User: Which surface of the bacterial protein NrdH-redoxin does this nanobody cover?
Target: MPKKVVVYSTPTCPHCVTVKKYLQDKGISYTDLDVAQDQDAREEMMEKTGRMAVPVVMVDENVIVGFDKAKLDQLLS
Starting nanobody: QVQLVESGGGLVQPGGSLRLSCAASRSDSSDTRMGWYRQAPGKERESVASHSSSGSTFYADSVKGRFTISRDNAKNTVYLQMNSLKPEDTAVYYCTTRKIGTKDRSWGQGTQVTVSS

Here is the predicted structure of the unmutated complex.
């Protein structure tokens, strides 16, 4: 079964652009939740991480704050 | 498909109280965030309060200390206790539910709250 990938991001966040490009380049489908426009997505992110720092990447139940390529490579291999 | 049924709206004097209820038609075995938005005439719909299935809550600054959201996961129901109501709280209140980590969202039909002398 394919892994569920979710990205919490904003349109102007440079690291958010980087992580989305990484996922796109690997052909990985993901849900992009805009925490600037979507209050519920913002609260989801706060509940998962305790902070308002983007990007946050979820791979199934694993939570990654920021763009951690090494960890993403491991979880998505 | 999730159907949401709101109740509890009405006409109330300033300083009064109302309690809104919203029942979802399906099991929420998935992790969800339920809550309330409102829309006053000529204004954009705005978030009022929300409650995750795990207990996390949010309140808009304009309602903090006056409104309390609570949730009964067994009944798939969320409640909004609205105290110390002001004329500026007048709006249609919409219940909403969203599956966590998705764009899968449902809206209720809305219930009118009118705060007037």
């Amino acid at each position: 079964m394919p892994k569920k990938v979710v990205v919490y991001s904003t349109p102007t966040c440079p690291h958010c652009v980087t992580v989305k490009k990484y996922l796109q380049d690997k052909g990985i489908s993901y849900t992009d939740l805009d925490v600037a426009q979507d209050q519920d997505a913002r609260e989801e992110m706060m509940e998962k991480t305790g902070r308002m720092a983007v990007p946050v990447v979820m791979v199934d139940e694993n939570v990654i704050v920021g763009f951690d390529k090494a960890k993403l490579d491991q979880l998505l291999s | 498909q999730v159907q949401l049924v709101e109740s509890g709206g009405g006409l109330v004097q300033p300083g009064g109280s109302l309690r809104l209820s919203c029942a979802a038609s399906r099991s929420d075995s998935s992790d969800t965030r339920m809550g309330w938005y409102r829309q006053a005439p000529g204004k954009e719909r705005e978030s009022v309060a929300s409650h995750s299935s795990s207990g996390s809550t949010f309140y808009a600054d304009s309602v903090k200390g006056r409104f309390t959201i609570s949730r009964d996961n067994a009944k798939n129901t969320v409640y909004l206790q609205m105290n110390s109501l002001k004329p500026e709280d007048t709006a249609v209140y919409y219940c909403t539910t969203r599956k966590i980590g998705t764009k899968d969202r449902s809206w209720g039909q809305g219930t009118q709250v009118t705060v007037s002398s």

Expert: Mainly an acidic helix, with target Asp38, Asp40, Glu43, Glu44 and Glu47 in or beside it. All structures and binding changes here are computed, not measured in a lab. Numbering runs sequentially along each chain, without an antibody scheme.

User: Is binding better after S52T/G101D, or not?

Expert: Not; it's predicted to be worse. In CDR2, Thr52 loses serine's hydrogen bond to target Glu47. In CDR3, Asp101 gains a salt bridge to target Lys48 but sits near the like-charged Glu44. Either substitution could be responsible.

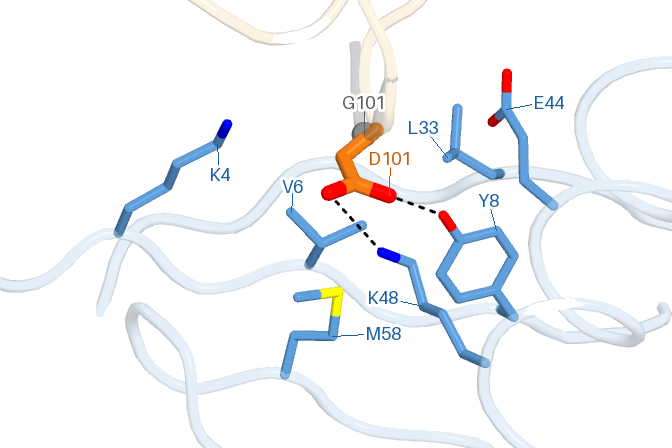
G101D near target Tyr8, Glu44 and Lys48, with the old side chain gray, the new orange and target residues blue. Here and below, any dashes link polar atoms that lie close in one sampled model; a bond that most other predictions lack is treated as absent in the text.

User: Does S52D/S54A/K103E/R105G cost us anything in binding?

Expert: Yes, a large predicted loss, with no reliable pose. Binder Ser52 and Ser54 had hydrogen-bonded to target Glu47, Lys103 touched Leu33, and Arg105 paired with Asp38 and Asp40. Making the binder more negative plausibly suits this acidic surface poorly.

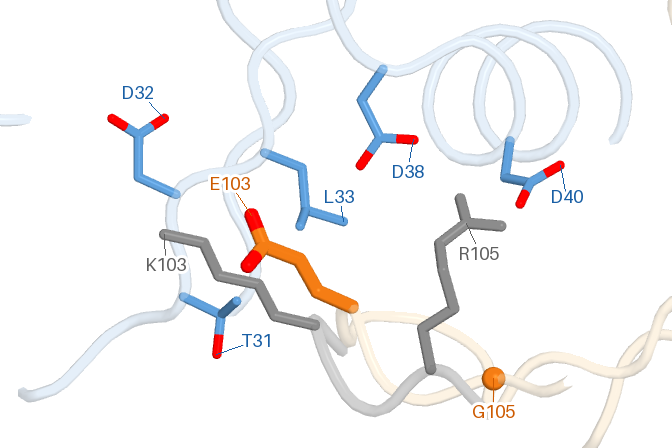
K103E/R105G near target Leu33, Asp38 and Asp40.

User: Does S54T hurt binding?

Expert: No, predicted binding is essentially unchanged. Threonine keeps a hydroxyl and the hydrogen bond to target Glu47.

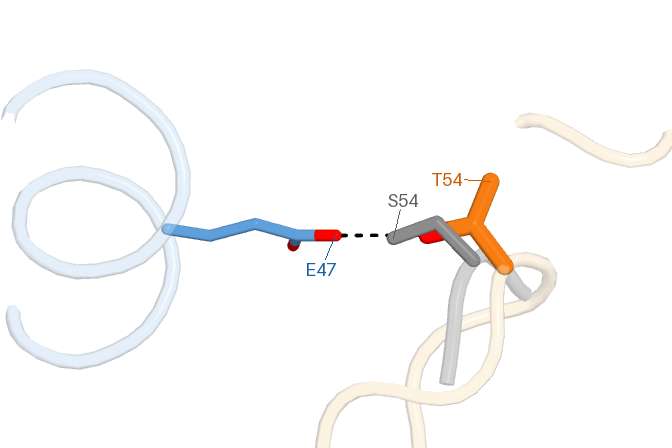
S54T beside target Glu47.

User: Does G101A make this a weaker binder?

Expert: No, modelled binding stays level. The backbone hydrogen bond at this position shifts from target Glu44 to Thr31, and a methyl group seems tolerated.

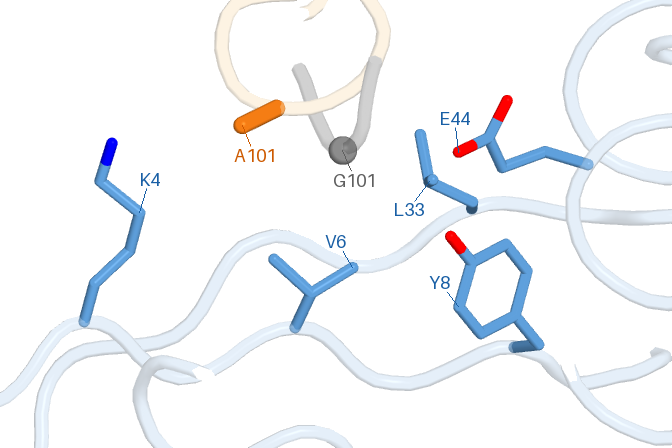
G101A near target Tyr8, Leu33 and Glu44.

User: Is S54R an upgrade over the starting design?

Expert: Yes, a predicted upgrade, and it becomes the current lead. Arginine gives up serine's hydrogen bond and only grazes target Glu47, so contacts don't explain the gain. Positive charge near the acidic helix may help.

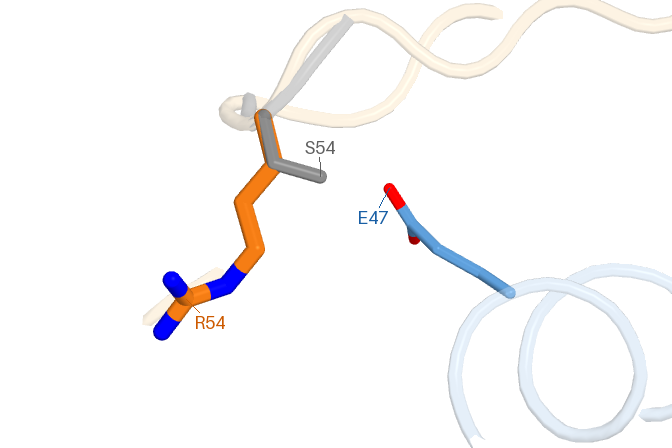
S54R beside target Glu47.

User: What's the binding outcome of S56G?

Expert: No meaningful predicted shift from the current lead. Glycine gives up this CDR2 serine's packing against target Glu47, which apparently contributes little.

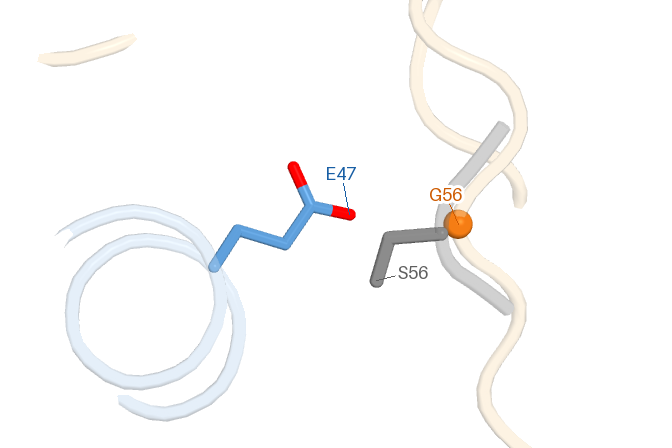
S56G beside target Glu47.

User: Is binding better after F58L?

Expert: No, it's predicted to be far worse. Binder Phe58, in CDR2, lies against target Gln39 and Glu43; leucine keeps only Glu43, and binder Arg105 loses its bridge to Asp38. A broad ring may help seat the nanobody.

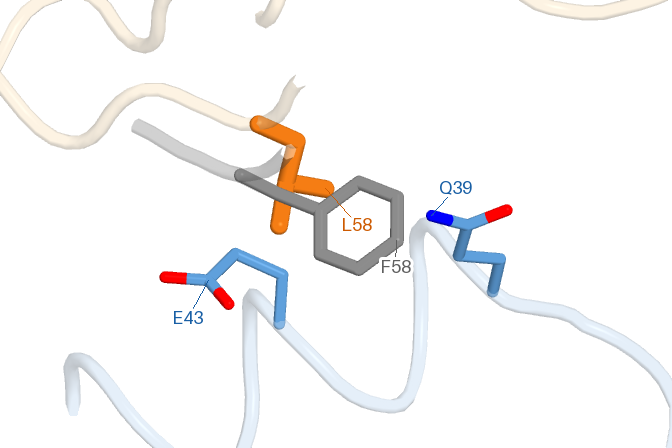
F58L beside target Gln39 and Glu43.

User: Does S50Y/R54Q/I100V/G101V cost us anything?

Expert: Yes, predicted binding drops sharply, and no trustworthy pose emerges. Tyrosine adds bulk where CDR2's Ser50 skimmed target Asp40 and Glu43, Arg54's charge goes, and both valines replace CDR3 residues touching Glu44. The cause can't be isolated.

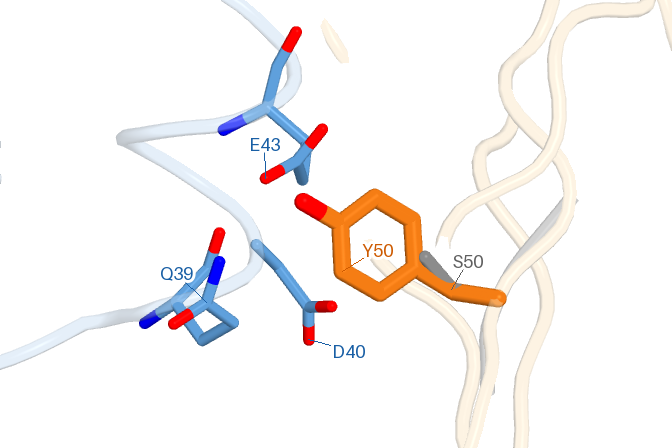
S50Y, overlaid on the earlier design's pose, near target Gln39, Asp40 and Glu43.

User: Does R98N hurt binding?

Expert: No, computed binding holds. CDR3's Arg98 bridged target Asp38 and Glu44, while asparagine only hydrogen-bonds to Glu44. Those salt bridges appear dispensable here.

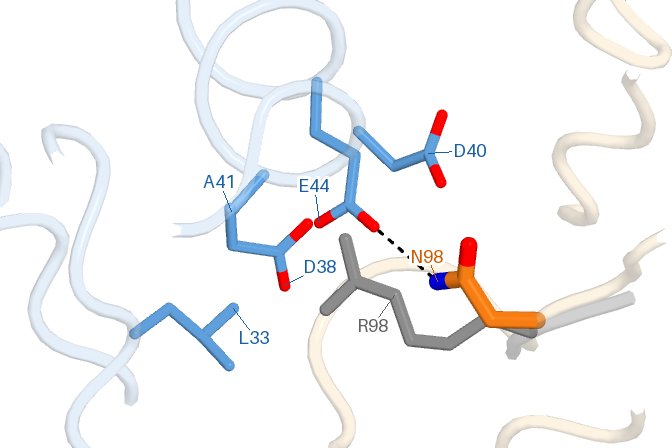
R98N near target Asp38, Asp40 and Glu44.

User: Does K103G/R105K make this a weaker binder?

Expert: Yes, weaker in the prediction. In CDR3, Gly103 loses lysine's hydrogen bond to the target's Asp32 backbone and its packing on Leu33. Lys105 keeps target Asp40 but loses Asp38. Either loss could matter.

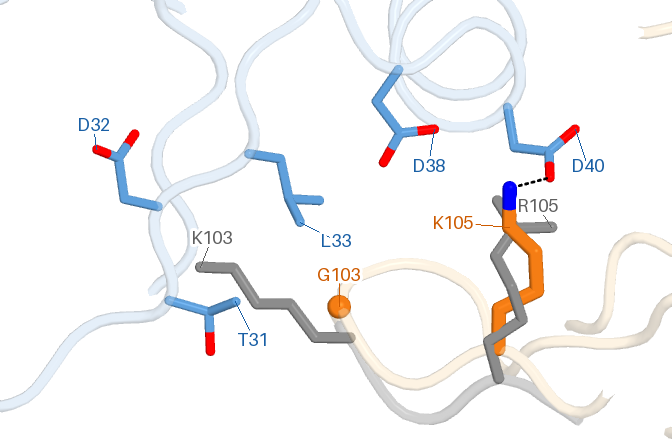
K103G/R105K near target Asp32, Leu33, Asp38 and Asp40.

User: Is R33H/I100D an upgrade over the current lead?

Expert: No, a large predicted downgrade. In CDR1, histidine loses arginine's salt bridge to target Glu47 and its contact with Glu43. Asp100 puts negative charge where isoleucine rested on target Glu44. Both plausibly spoil the charge match.

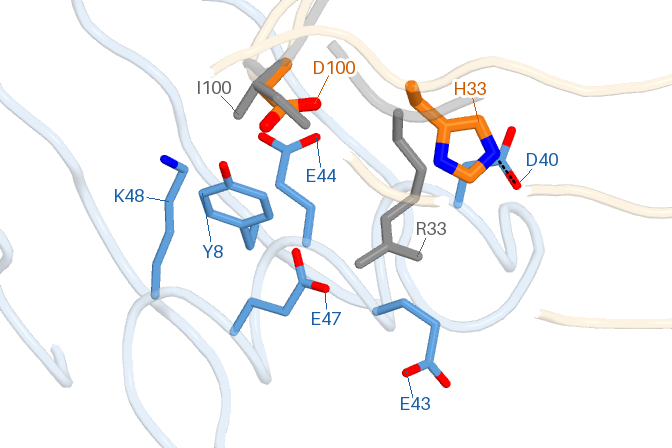
R33H/I100D near target Asp40, Glu43, Glu44 and Glu47.

User: What's the binding outcome of F58Q?

Expert: A predicted reduction. Glutamine hydrogen-bonds to target Glu43 but loses Gln39, and binder framework Tyr37 loses its bond to target Asp40. A polar contact apparently cannot replace the ring.

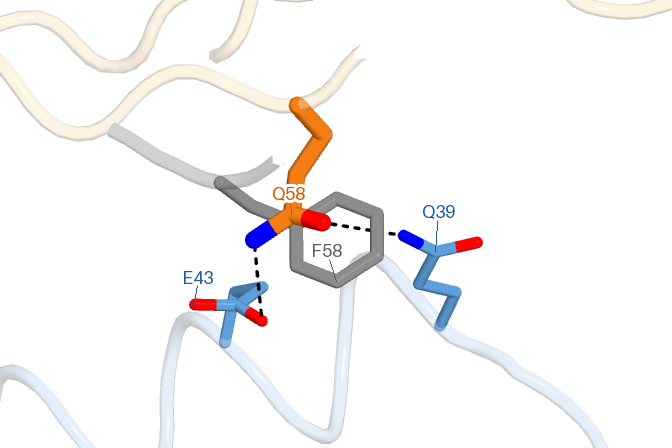
F58Q beside target Gln39 and Glu43.

User: Is binding better after F58W/I100T?

Expert: Not better; it's predicted to be unchanged. Trp58 covers target Gln39 and Glu43 as phenylalanine did, consistent with a preference for aromatics. Thr100, like isoleucine, rests on target Glu44.

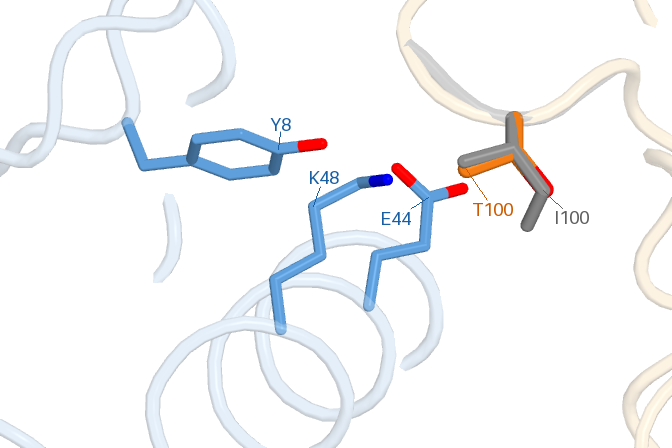
I100T near target Tyr8, Glu44 and Lys48.

User: Does S56N/F58W/R98I/T102N cost us anything?

Expert: Yes, the mutant is predicted to lose binding. Asn56 adds a hydrogen bond to target Glu47, Trp58 keeps the ring contacts, and CDR3's Asn102 stays peripheral. Ile98 drops the salt bridges without asparagine's bond to target Glu44, a possible but unisolated cause.

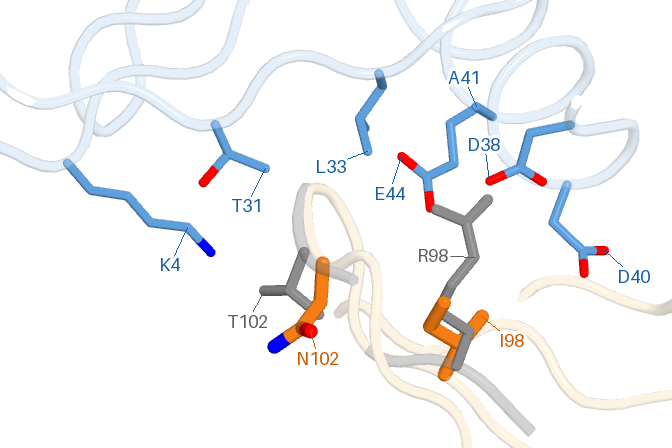
R98I/T102N near target Leu33, Asp38, Asp40 and Glu44.

User: Does S52Y/I100W/T102S/R105K hurt binding?

Expert: No, it's predicted to help, and this mutant becomes the current lead. Where serine bonded to target Glu47, Tyr52 lies along Glu43, Glu44 and Glu47, hydrogen-bonding to Glu43. Trp100 reaches past isoleucine's Glu44 contact to target Lys4, Val6, Lys48, Met58 and Asp60. Ser102 hardly touches, and Lys105 keeps only target Asp40. The rings' wider coverage probably helps, though all four substitutions came together.

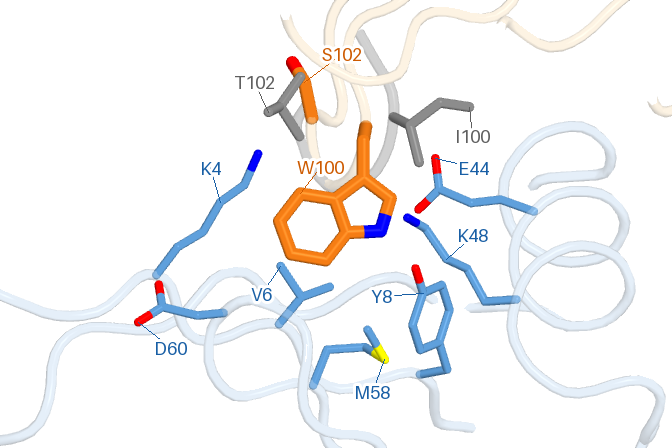
I100W/T102S near target Lys4, Val6, Lys48, Met58 and Asp60.

User: Does R33E make this a weaker binder?

Expert: Yes, far weaker by prediction. Binder Arg33 now bridges target Asp40 and Glu43. Glutamate loses both bridges and sets like charge beside Asp40, while binder Ser50 and Tyr52 lose their bonds to Glu43. Repulsion likely unsettles this network.

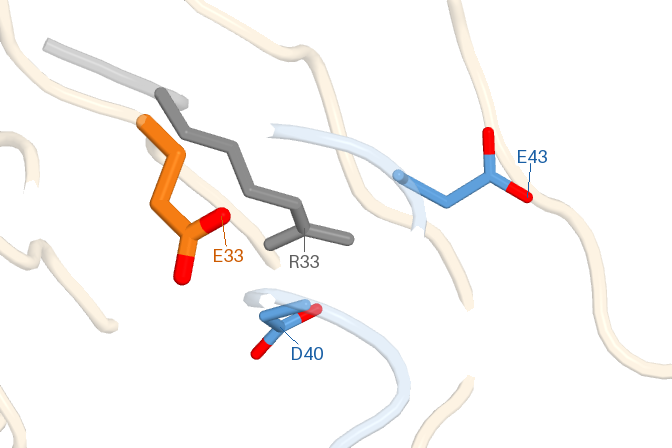
R33E beside target Asp40 and Glu43.

User: Is W100M an upgrade over the current lead?

Expert: No, a predicted downgrade. Methionine keeps the backbone hydrogen bond to target Lys4 and packs against Glu44 and Lys48, but loses Val6, Met58 and Asp60. This suggests tryptophan's reach onto the target's strands matters.

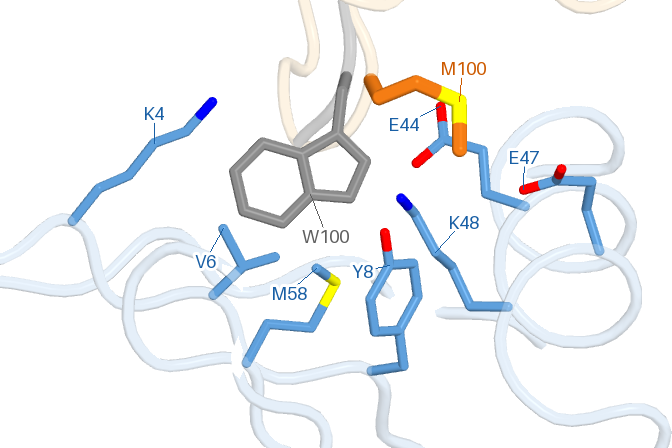
W100M near target Lys4, Val6, Lys48 and Met58.

User: What's the binding outcome of D31S/T32Y?

Expert: A predicted improvement, making this the current lead. In CDR1, Ser31 gives up aspartate's bridge to target Lys48 but also its like-charge encounter with Glu61. Where threonine made no lasting contact, Tyr32 packs against target Glu44, Glu47 and Lys48 and hydrogen-bonds to Glu47. Binder Trp100 also gains bonds to target Tyr8 and Glu44. The new ring plausibly helps, but neither substitution is isolated.

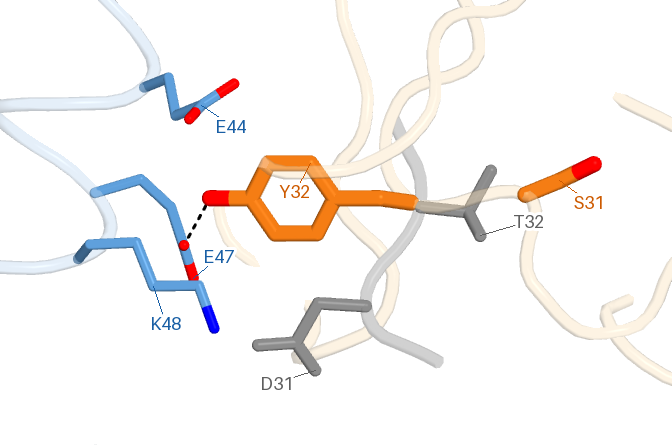
D31S/T32Y near target Glu44, Glu47 and Lys48.

User: Is binding better after Y32T/F58Y/W100F/K105R?

Expert: No, it's predicted to be far worse. Thr32 loses tyrosine's contacts, and Phe100 keeps only target Glu44. Tyr58 touches target Gln39 instead of Glu43 and Met46, while Arg105 still bridges Asp40. Lost coverage at binder positions 32 and 100 is a likely contributor.

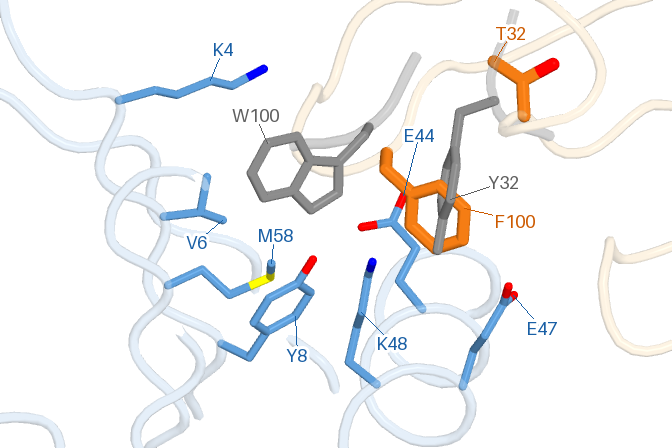
Y32T/W100F near target Lys4, Glu44, Glu47, Lys48 and Met58.

User: Which design comes out best?

Expert: The one carrying D31S/T32Y/S52Y/S54R/I100W/T102S/R105K. It is predicted to bind far better than the start, with a confidently modelled interface.
Final nanobody: QVQLVESGGGLVQPGGSLRLSCAASRSDSSSYRMGWYRQAPGKERESVASHYSRGSTFYADSVKGRFTISRDNAKNTVYLQMNSLKPEDTAVYYCTTRKWGSKDKSWGQGTQVTVSS

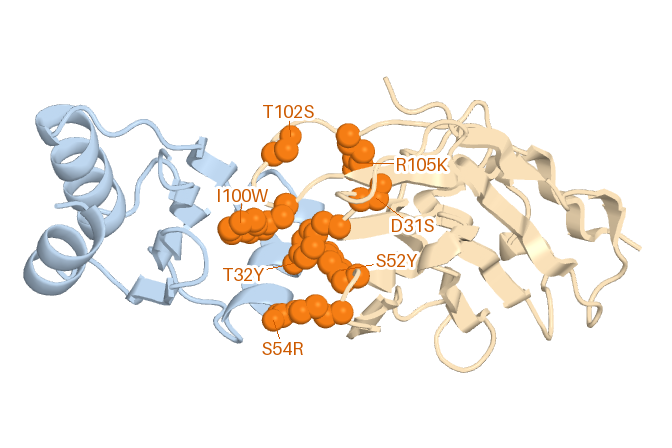
The final complex, with the target pale blue, the binder pale orange and the changed side chains as orange spheres.

User: What does this target want from a binder?

Expert: The predictions favor positive charge facing the acidic helix, surrounded by broad aromatic side chains. Binder Arg33 pairs with target Asp40 and Glu43, and Arg54 ends up bridging Glu47. Arg98 and Lys105 also meet target Asp40, although position 98 tolerates asparagine in an earlier lead.

Single substitutions support tryptophan at binder position 100, reaching target Lys4 and Met58, and a ring at 58, with phenylalanine retained. Tyr32 and Tyr52 combine packing with hydrogen bonds to the target's glutamates, though each arrived with other substitutions.

The predictions argue against acidic residues facing the helix, especially at binder position 33, against leucine or glutamine at 58, and against shrinking Trp100.